Student: The binder covers a mostly helical surface of the GxxExxY protein, where leucines and a tryptophan lie among charged side chains.

The target is: MSEEEKLYSEIEEWLHKYLCDKYSGYAVETTYETSKRNLDIVLKSKGIECKEAMGLNIKVDIVGILKRGNSFKIVFVEVKDKELTLKDLGQLWGYTQLIDPIESLLISSKGLGRLSHLFNVLKREDLLKFGAKTNKFMQLAKWDKRRECIDYSTLIPKL

The starting minibinder is: DEEEEEELDRLDAALIRAFEASEGDSPADRVAALKDVLREEAPDGDDDARNAAFAFFFQFVAEARSAEEKDEALELISEVMPDDVVRFLRAR

Modelled complex:
């Protein structure tokens, strides 16, 4: 198992707890099957038909699923065991614009790299905005392995 | 490895510098500036380099104030991006 896959399991456990705490009234499921299988296939195996994902070659390291009645919401988490790059941002950004999840997170065990300069110094958090009619932002953070959660002091955008 | 990390770091630094330096320029001029960076820093033109510029290109298309400005930017983007990406940006 790669170091990245070990991170998937740890971050998935955090994500499950985070979503349960934040979204009361939803049945929460998390999975990293989507790191290796297309999003639409994994969602369909769980009884979810996401038309926006159908037939697309989309793999996301960790997916959160919020279910309530016949409705669902999706959360994306992409994990890197290296400093983040614009390449990493662009990959998740494309999936995020296509699928419009309720949350989209890019998490690194090593840190934000030059993206910290782009967003904190140049103040270009507007590049993280998604959702045509909603004010949602992709979030970037460093993973705190010791505390088994994201390092909120690194969170972009700031709360 | 270290060599790949240094190459990605140089590409990121150059893209961010060109993004900052082109602030206030027309969308097409901003696209052209980033295309020059991609040509210089990632001449092989692989998917990693294209992904690094994607959010910037989306932003430049969003900055267009007319259909003409949008079409000019998209024509330049089409020279470095696959057709499906260009169609996505046009539909935005």
């Amino acid at each position: 198992m790669s170091e990245e896959e070990k991170l998937y399991s740890e971050i998935e456990e955090w994500l499950h707890k985070y979503l349960c705490d934040k979204y009361s009234g939803y049945a929460v499921e998390t999975t990293y099957e989507t790191s290796k299988r297309n999003l639409d296939i994994v969602l369909k195996s769980k009884g979810i038909e996401c038309k926006e994902a159908m037939g697309l070659n989309i793999k996301v390291d960790i997916v959160g699923i919020l279910k309530r009645g016949n409705s669902f919401k999706i959360v994306f988490v992409e994990v890197k065991d290296k400093e983040l790059t614009l390449k990493d941002l662009g990959q998740l950004w494309g999936y995020t614009q296509l699928i419009d999840p309720i949350e989209s997170l890019l998490i690194s065990s090593k840190g934000l790299g030059r993206l910290s300069h782009l967003f904190n110094v140049l103040k270009r958090e507007d590049l993280l905005k998604f959702g045509a009619k909603t004010n949602k932002f992709m979030q970037l953070a460093k993973w705190d392995k010791r505390r088994e959660c994201i390092d909120y002091s690194t969170l972009i955008p700031k709360l | 490895d270290e060599e790949e990390e240094e190459e990605l770091d140089r590409l990121d630094a150059a893209l961010i510098r060109a993004f900052e330096a082109s602030e206030g320029d027309s969308p097409a001029d901003r696209v052209a500036a980033l295309k020059d960076v991609l040509r210089e820093e990632a001449p092989d033109g692989d998917d990693d380099a294209r992904n690094a510029a994607f959010a910037f290109f989306f932003q430049f298309v969003a900055e267009a104030r007319s259909a003409e400005e949008k079409d000019e930017a998209l024509e330049l983007i089409s020279e470095v991006m696959p057709d499906d990406v260009v169609r996505f940006l046009r539909a935005r």

Tutor: Every structure and binding effect here is computed, not measured.

Student: The first round tries F54L in binder helix 3, where phenylalanine touches target W93 and G94. Does it help or harm binding?

Tutor: It helps, by prediction, and becomes the running best. Leucine lies against target G90 and W93, perhaps fitting that stretch of helix better than a ring.

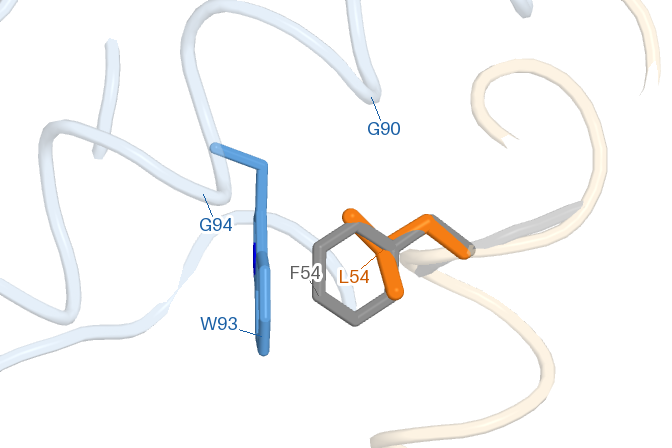
F54L beside target G90, W93 and G94, with the old side chain gray, the new orange and target residues blue. Throughout, dashed lines are the polar contacts of just the one model drawn; the text goes by what most predictions agree on, which may be fewer bonds.

Student: Nearby, binder A52 touches target L86. How does A52V affect recognition?

Tutor: Predicted recognition suffers badly, and no reliable binding arrangement emerges. There is probably too little room for a branched side chain.

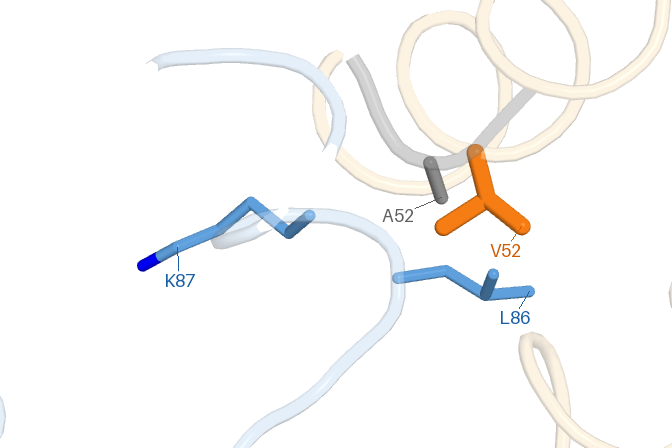
A52V laid onto the earlier pose, near target L86 and K87.

Student: Binder Q59, in helix 3, rests against target L127. Weaker or stronger with Q59R?

Tutor: Much weaker in the prediction, with no dependable placement. A longer, positive side chain may be unwelcome near target R124.

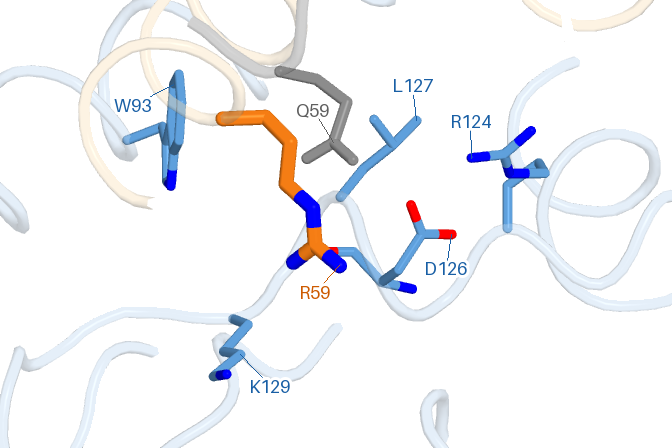
Q59R with target W93, R124, D126, L127 and K129.

Student: In binder helix 1, D12 touches target T85 and L86 and hydrogen-bonds to the L86 backbone. D12E: keep or toss?

Tutor: Toss; modelled binding worsens greatly, and the pose is uncertain. The charge is unchanged, so the extra length is the likely problem.

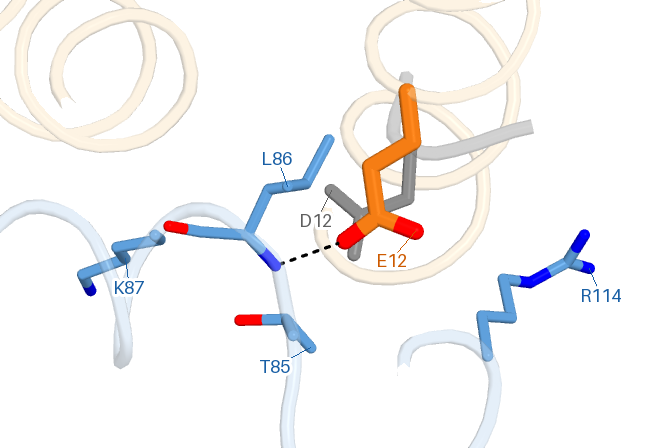
D12E with target T85, L86, K87 and R114.

Student: Next door, binder A13 meets target R114. Tell me plainly whether A13R helps or harms.

Tutor: It harms predicted binding severely. The arginine still touches target R114, but brings two positive charges together, which may be costly in this design.

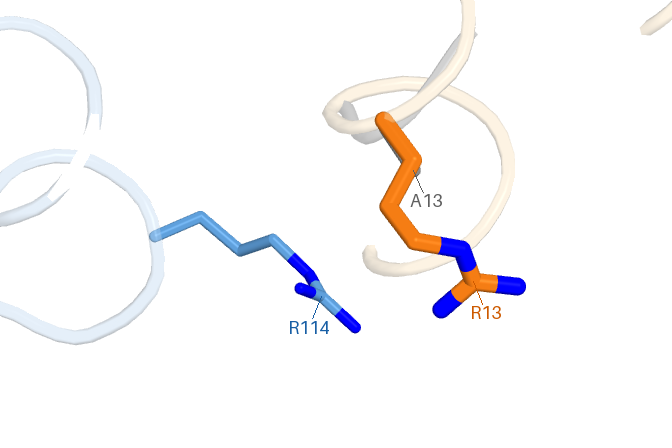
A13R beside target R114.

Student: Binder N51, in helix 3, contacts target K87. What does N51Y do for recognition?

Tutor: Computed recognition improves, so it joins F54L in the running best. Tyrosine only grazes target L86, K87, G90 and Q91. Binder L8 now reaches target T85, and target K87 switches its salt bridge from binder D48 to D46, so the benefit may be indirect.

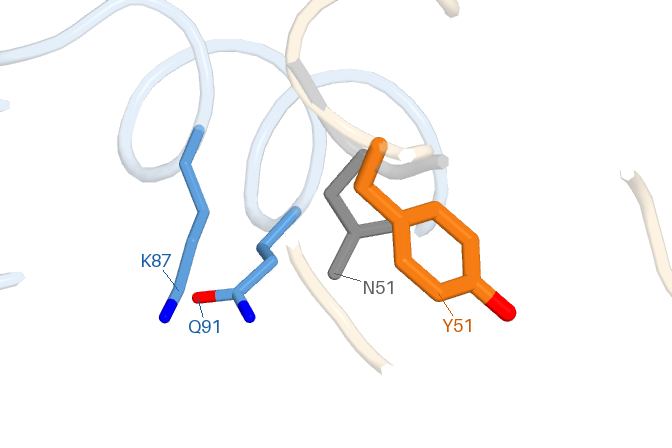
N51Y with target K87 and Q91.

Student: Binder D12 holds target T85 and L86, while F19, further along helix 1, touches target R124. Weaker or stronger with D12N plus F19A?

Tutor: Far weaker, as modelled, with no convincing pose. Losing the charge, the ring or both could be responsible.

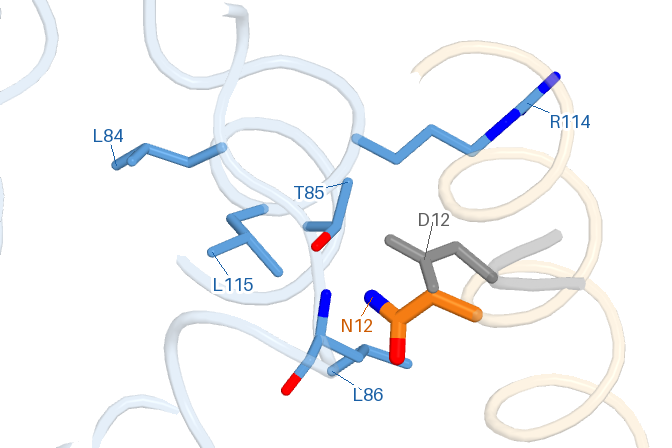
D12N laid onto the earlier pose, near target T85, L86 and R114.

Student: D12E returns, now alongside binder Y51, replacing the aspartate bonded to target L86. Keep or toss?

Tutor: Toss; predicted binding worsens. Glutamate bonds to the backbones of target L86 and K87 and reaches R114, but binder D9, A13 and L15 lose packing contacts. The longer side chain may nudge helix 1 out of place.

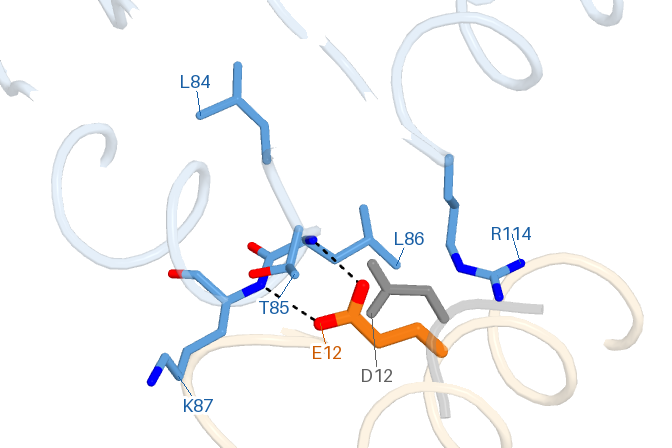
D12E with target L84, T85, L86, K87 and R114.

Student: Binder A52 now touches target L86 and K87. Does A52V help or harm here?

Tutor: It again does great harm to expected binding, leaving no trustworthy pose. The space still seems too tight.

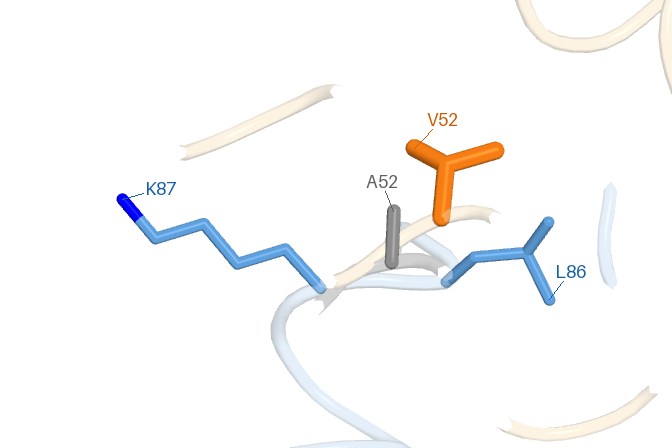
A52V beside target L86 and K87.

Student: Binder Y51 only brushes target L86, K87, G90 and Q91. How does recognition fare with Y51Q?

Tutor: It suffers in the prediction. Glutamine touches target K87 and Q91, but the contacts that binder L8 and D46 gained with tyrosine disappear. The ring may matter for how its neighbours settle.

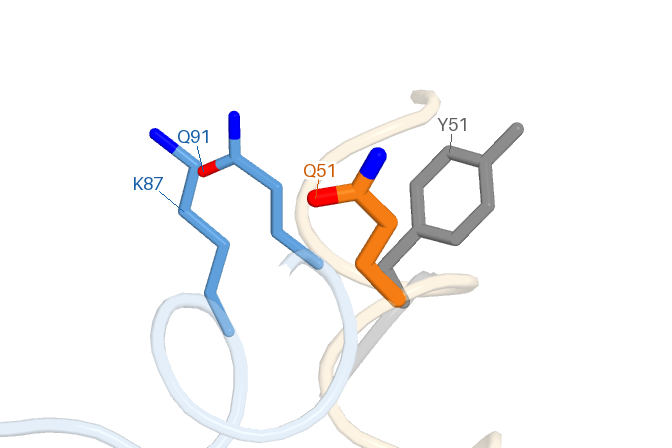
Y51Q with target K87 and Q91.

Student: Binder E75, in helix 4, has no lasting target contact, and the terminal R92 hydrogen-bonds to the backbone of target Q97. Weaker or stronger with E75A and R92H?

Tutor: Stronger, by prediction, and both enter the running best. Neither new residue holds the target steadily, though binder I16 regains target L86 and binder Y51 settles against target Q91. The contacts don't clearly explain the gain, and neither replacement can be credited alone.

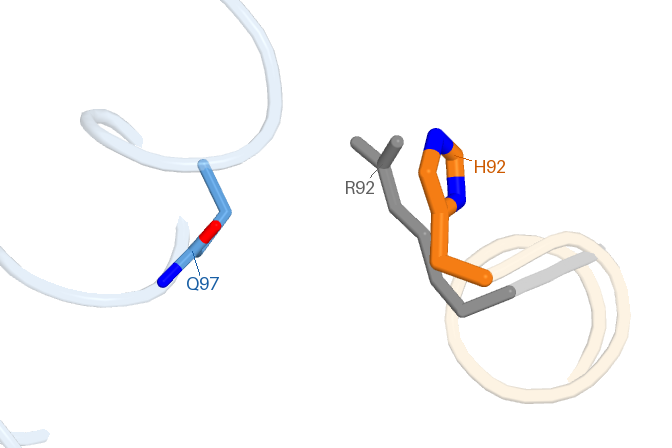
R92H near target Q97.

Student: Binder F56, in helix 3, nestles among target L86, L118 and L127. F56E: keep or toss?

Tutor: Toss; computed binding falls sharply, and the binder has no settled position. Burying a charge among leucines while removing the ring is probably very costly.

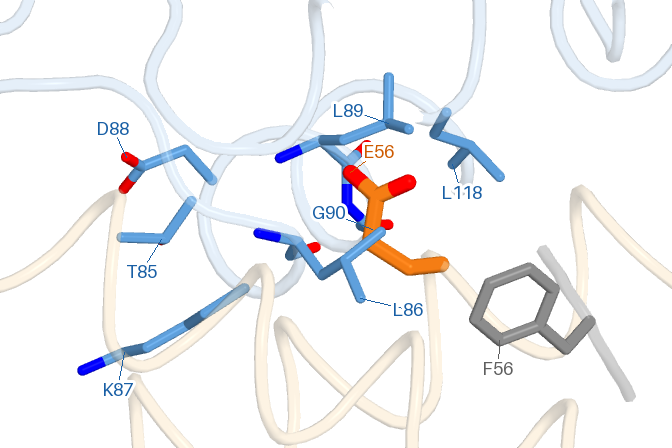
F56E laid onto the earlier pose, with target residues including L86, L89 and L118.

Student: Binder A52 meets target L86 and K87, and binder F88, in helix 5, covers target W93, Q97 and L98. Do A52I and F88L together help or harm?

Tutor: They harm predicted binding greatly, and no reliable complex emerges. The valine results make crowding by isoleucine plausible, but the lost ring could also matter.

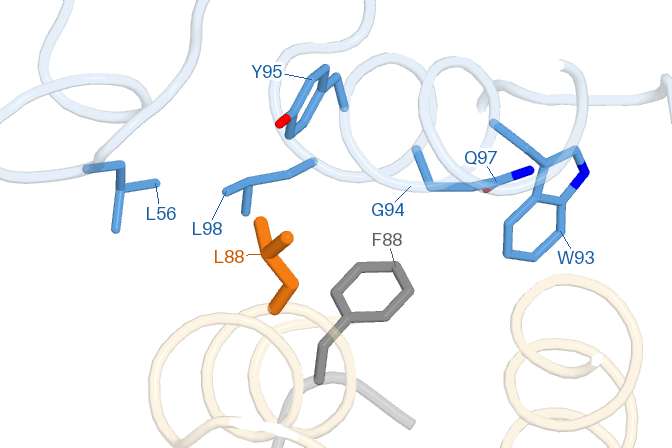
F88L with target residues including W93, Q97 and L98.

Student: In helix 1, binder E5 skims target K82, and binder F19 touches target L118 and R124. What do E5Q and F19Y do to recognition?

Tutor: Modelled recognition looks essentially the same, so neither is kept. Glutamine bonds to the backbone of target E83, and tyrosine preserves the ring's contacts while bonding to target R124. Binder Q59 also gains hydrogen bonds, though binder I16 loses target L86. The new bonds may merely replace bonds to water.

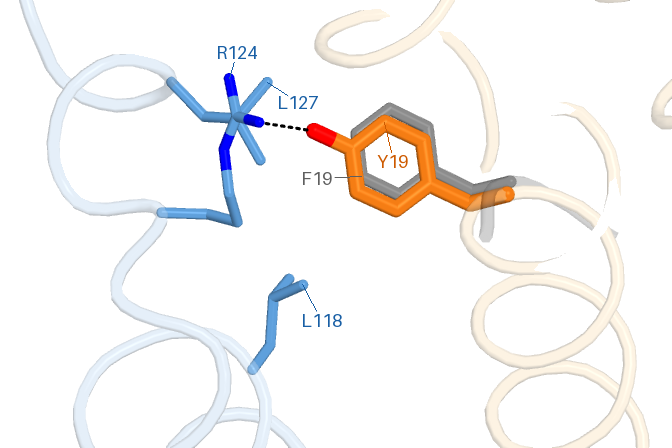
F19Y with target L118, R124 and L127.

Student: Binder I16 leans on target L86, a helical turn from binder F19 on target L118 and R124. Weaker or stronger with I16V plus F19L?

Tutor: Much weaker, the prediction says, with no clear pose. Shrinking both side chains may leave the leucine patch poorly covered, though their effects can't be separated.

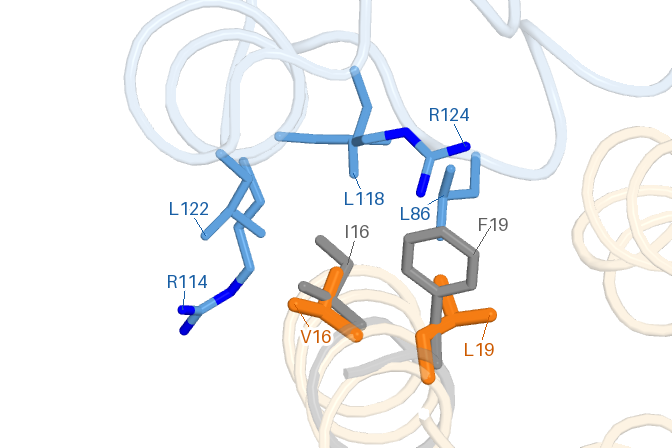
I16V and F19L laid onto the earlier pose, near target L86, L118, L122 and R124.

Student: Binder A13 still touches target R114. A13R on the present running best: keep or toss?

Tutor: Either; predicted binding is about unchanged, so alanine stays. The like charges remain close, while binder D12 gains contact with target R114 and binder D9 loses its backbone hydrogen bond to it. Any repulsion seems to depend on context, and the contacts don't explain the difference from before.

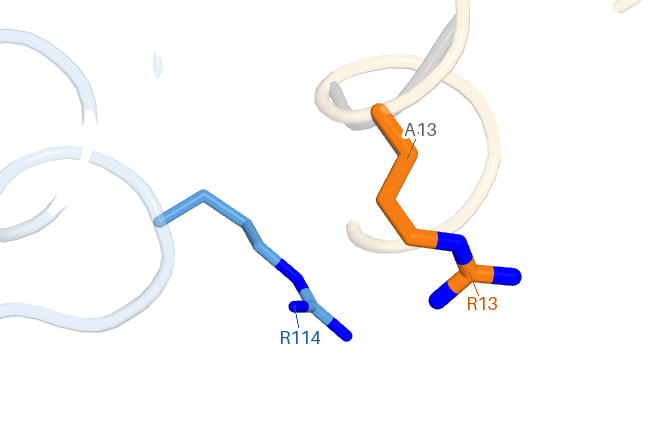
A13R next to target R114.

Student: Does F88Q alone help or harm, replacing the binder ring on target W93, Q97 and L98?

Tutor: It harms computed binding severely. Glutamine makes no persistent target contact, suggesting that this patch needs a large nonpolar partner.

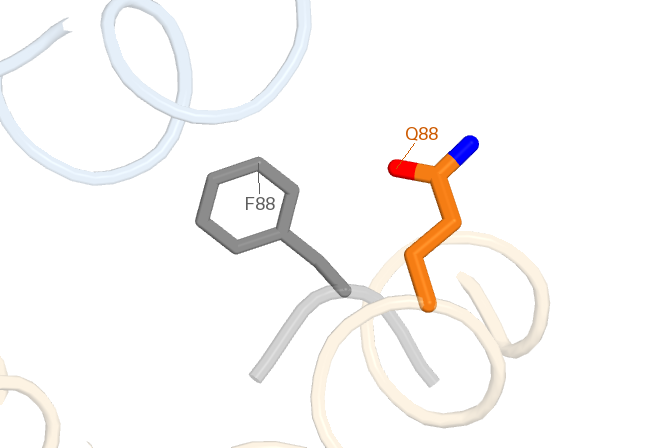
F88Q with the old binder laid onto the new pose, and no target residue close enough to draw.

Student: Binder E5 lightly touches target K82. How does E5D affect recognition?

Tutor: Predicted recognition is much the same, and the running best stands. Aspartate also just grazes target K82, so this edge contact probably matters little.

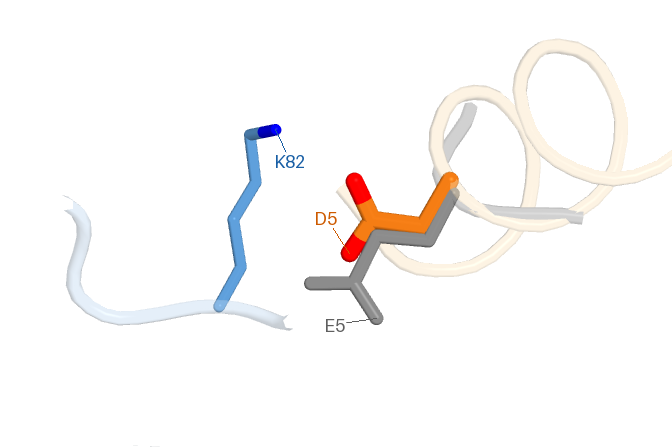
E5D near target K82.

Student: Which design is best overall?

Tutor: The one carrying F54L, N51Y, E75A and R92H. It is predicted to bind far better than the start, with a confidently modelled interface.

Its sequence is: DEEEEEELDRLDAALIRAFEASEGDSPADRVAALKDVLREEAPDGDDDARYAALAFFFQFVAEARSAEEKDEALALISEVMPDDVVRFLRAH

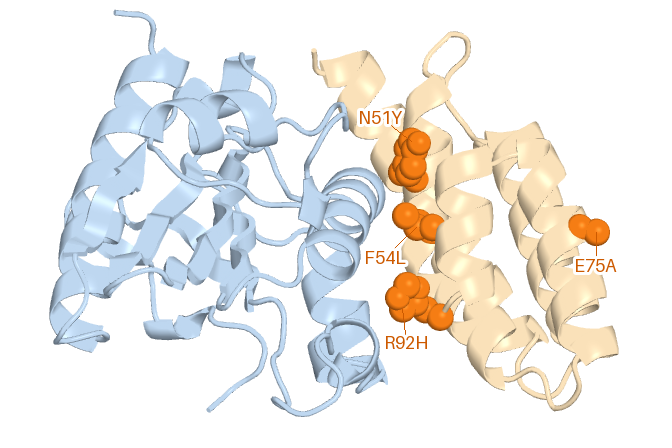
The final complex, with the target pale blue, the binder pale orange and side chains changed from the start as orange spheres.

Student: So what does this target want from a binder?

Tutor: The predictions favor nonpolar cover over two patches. Binder L15, I16, F19 and F56 cover the leucine patch of target L86, L118 and L127, while binder L54, A55, F58 and F88 surround target W93. Leucine is preferred to phenylalanine at binder position 54, and tyrosine to either amide at 51. Among the polar contacts, a short aspartate at binder position 12 bonds to the target L86 backbone, and binder D9 and D46 pair with target R114 and K87, respectively.

On the binder, the predictions argue against enlarging A52, lengthening D12, shrinking I16 and F19 together, or making F56 or F88 polar. Arginine is disfavored at position 59 and at best neutral at 13. Overall they favor a snug fit, and extra hydrogen bonds alone promise no gain.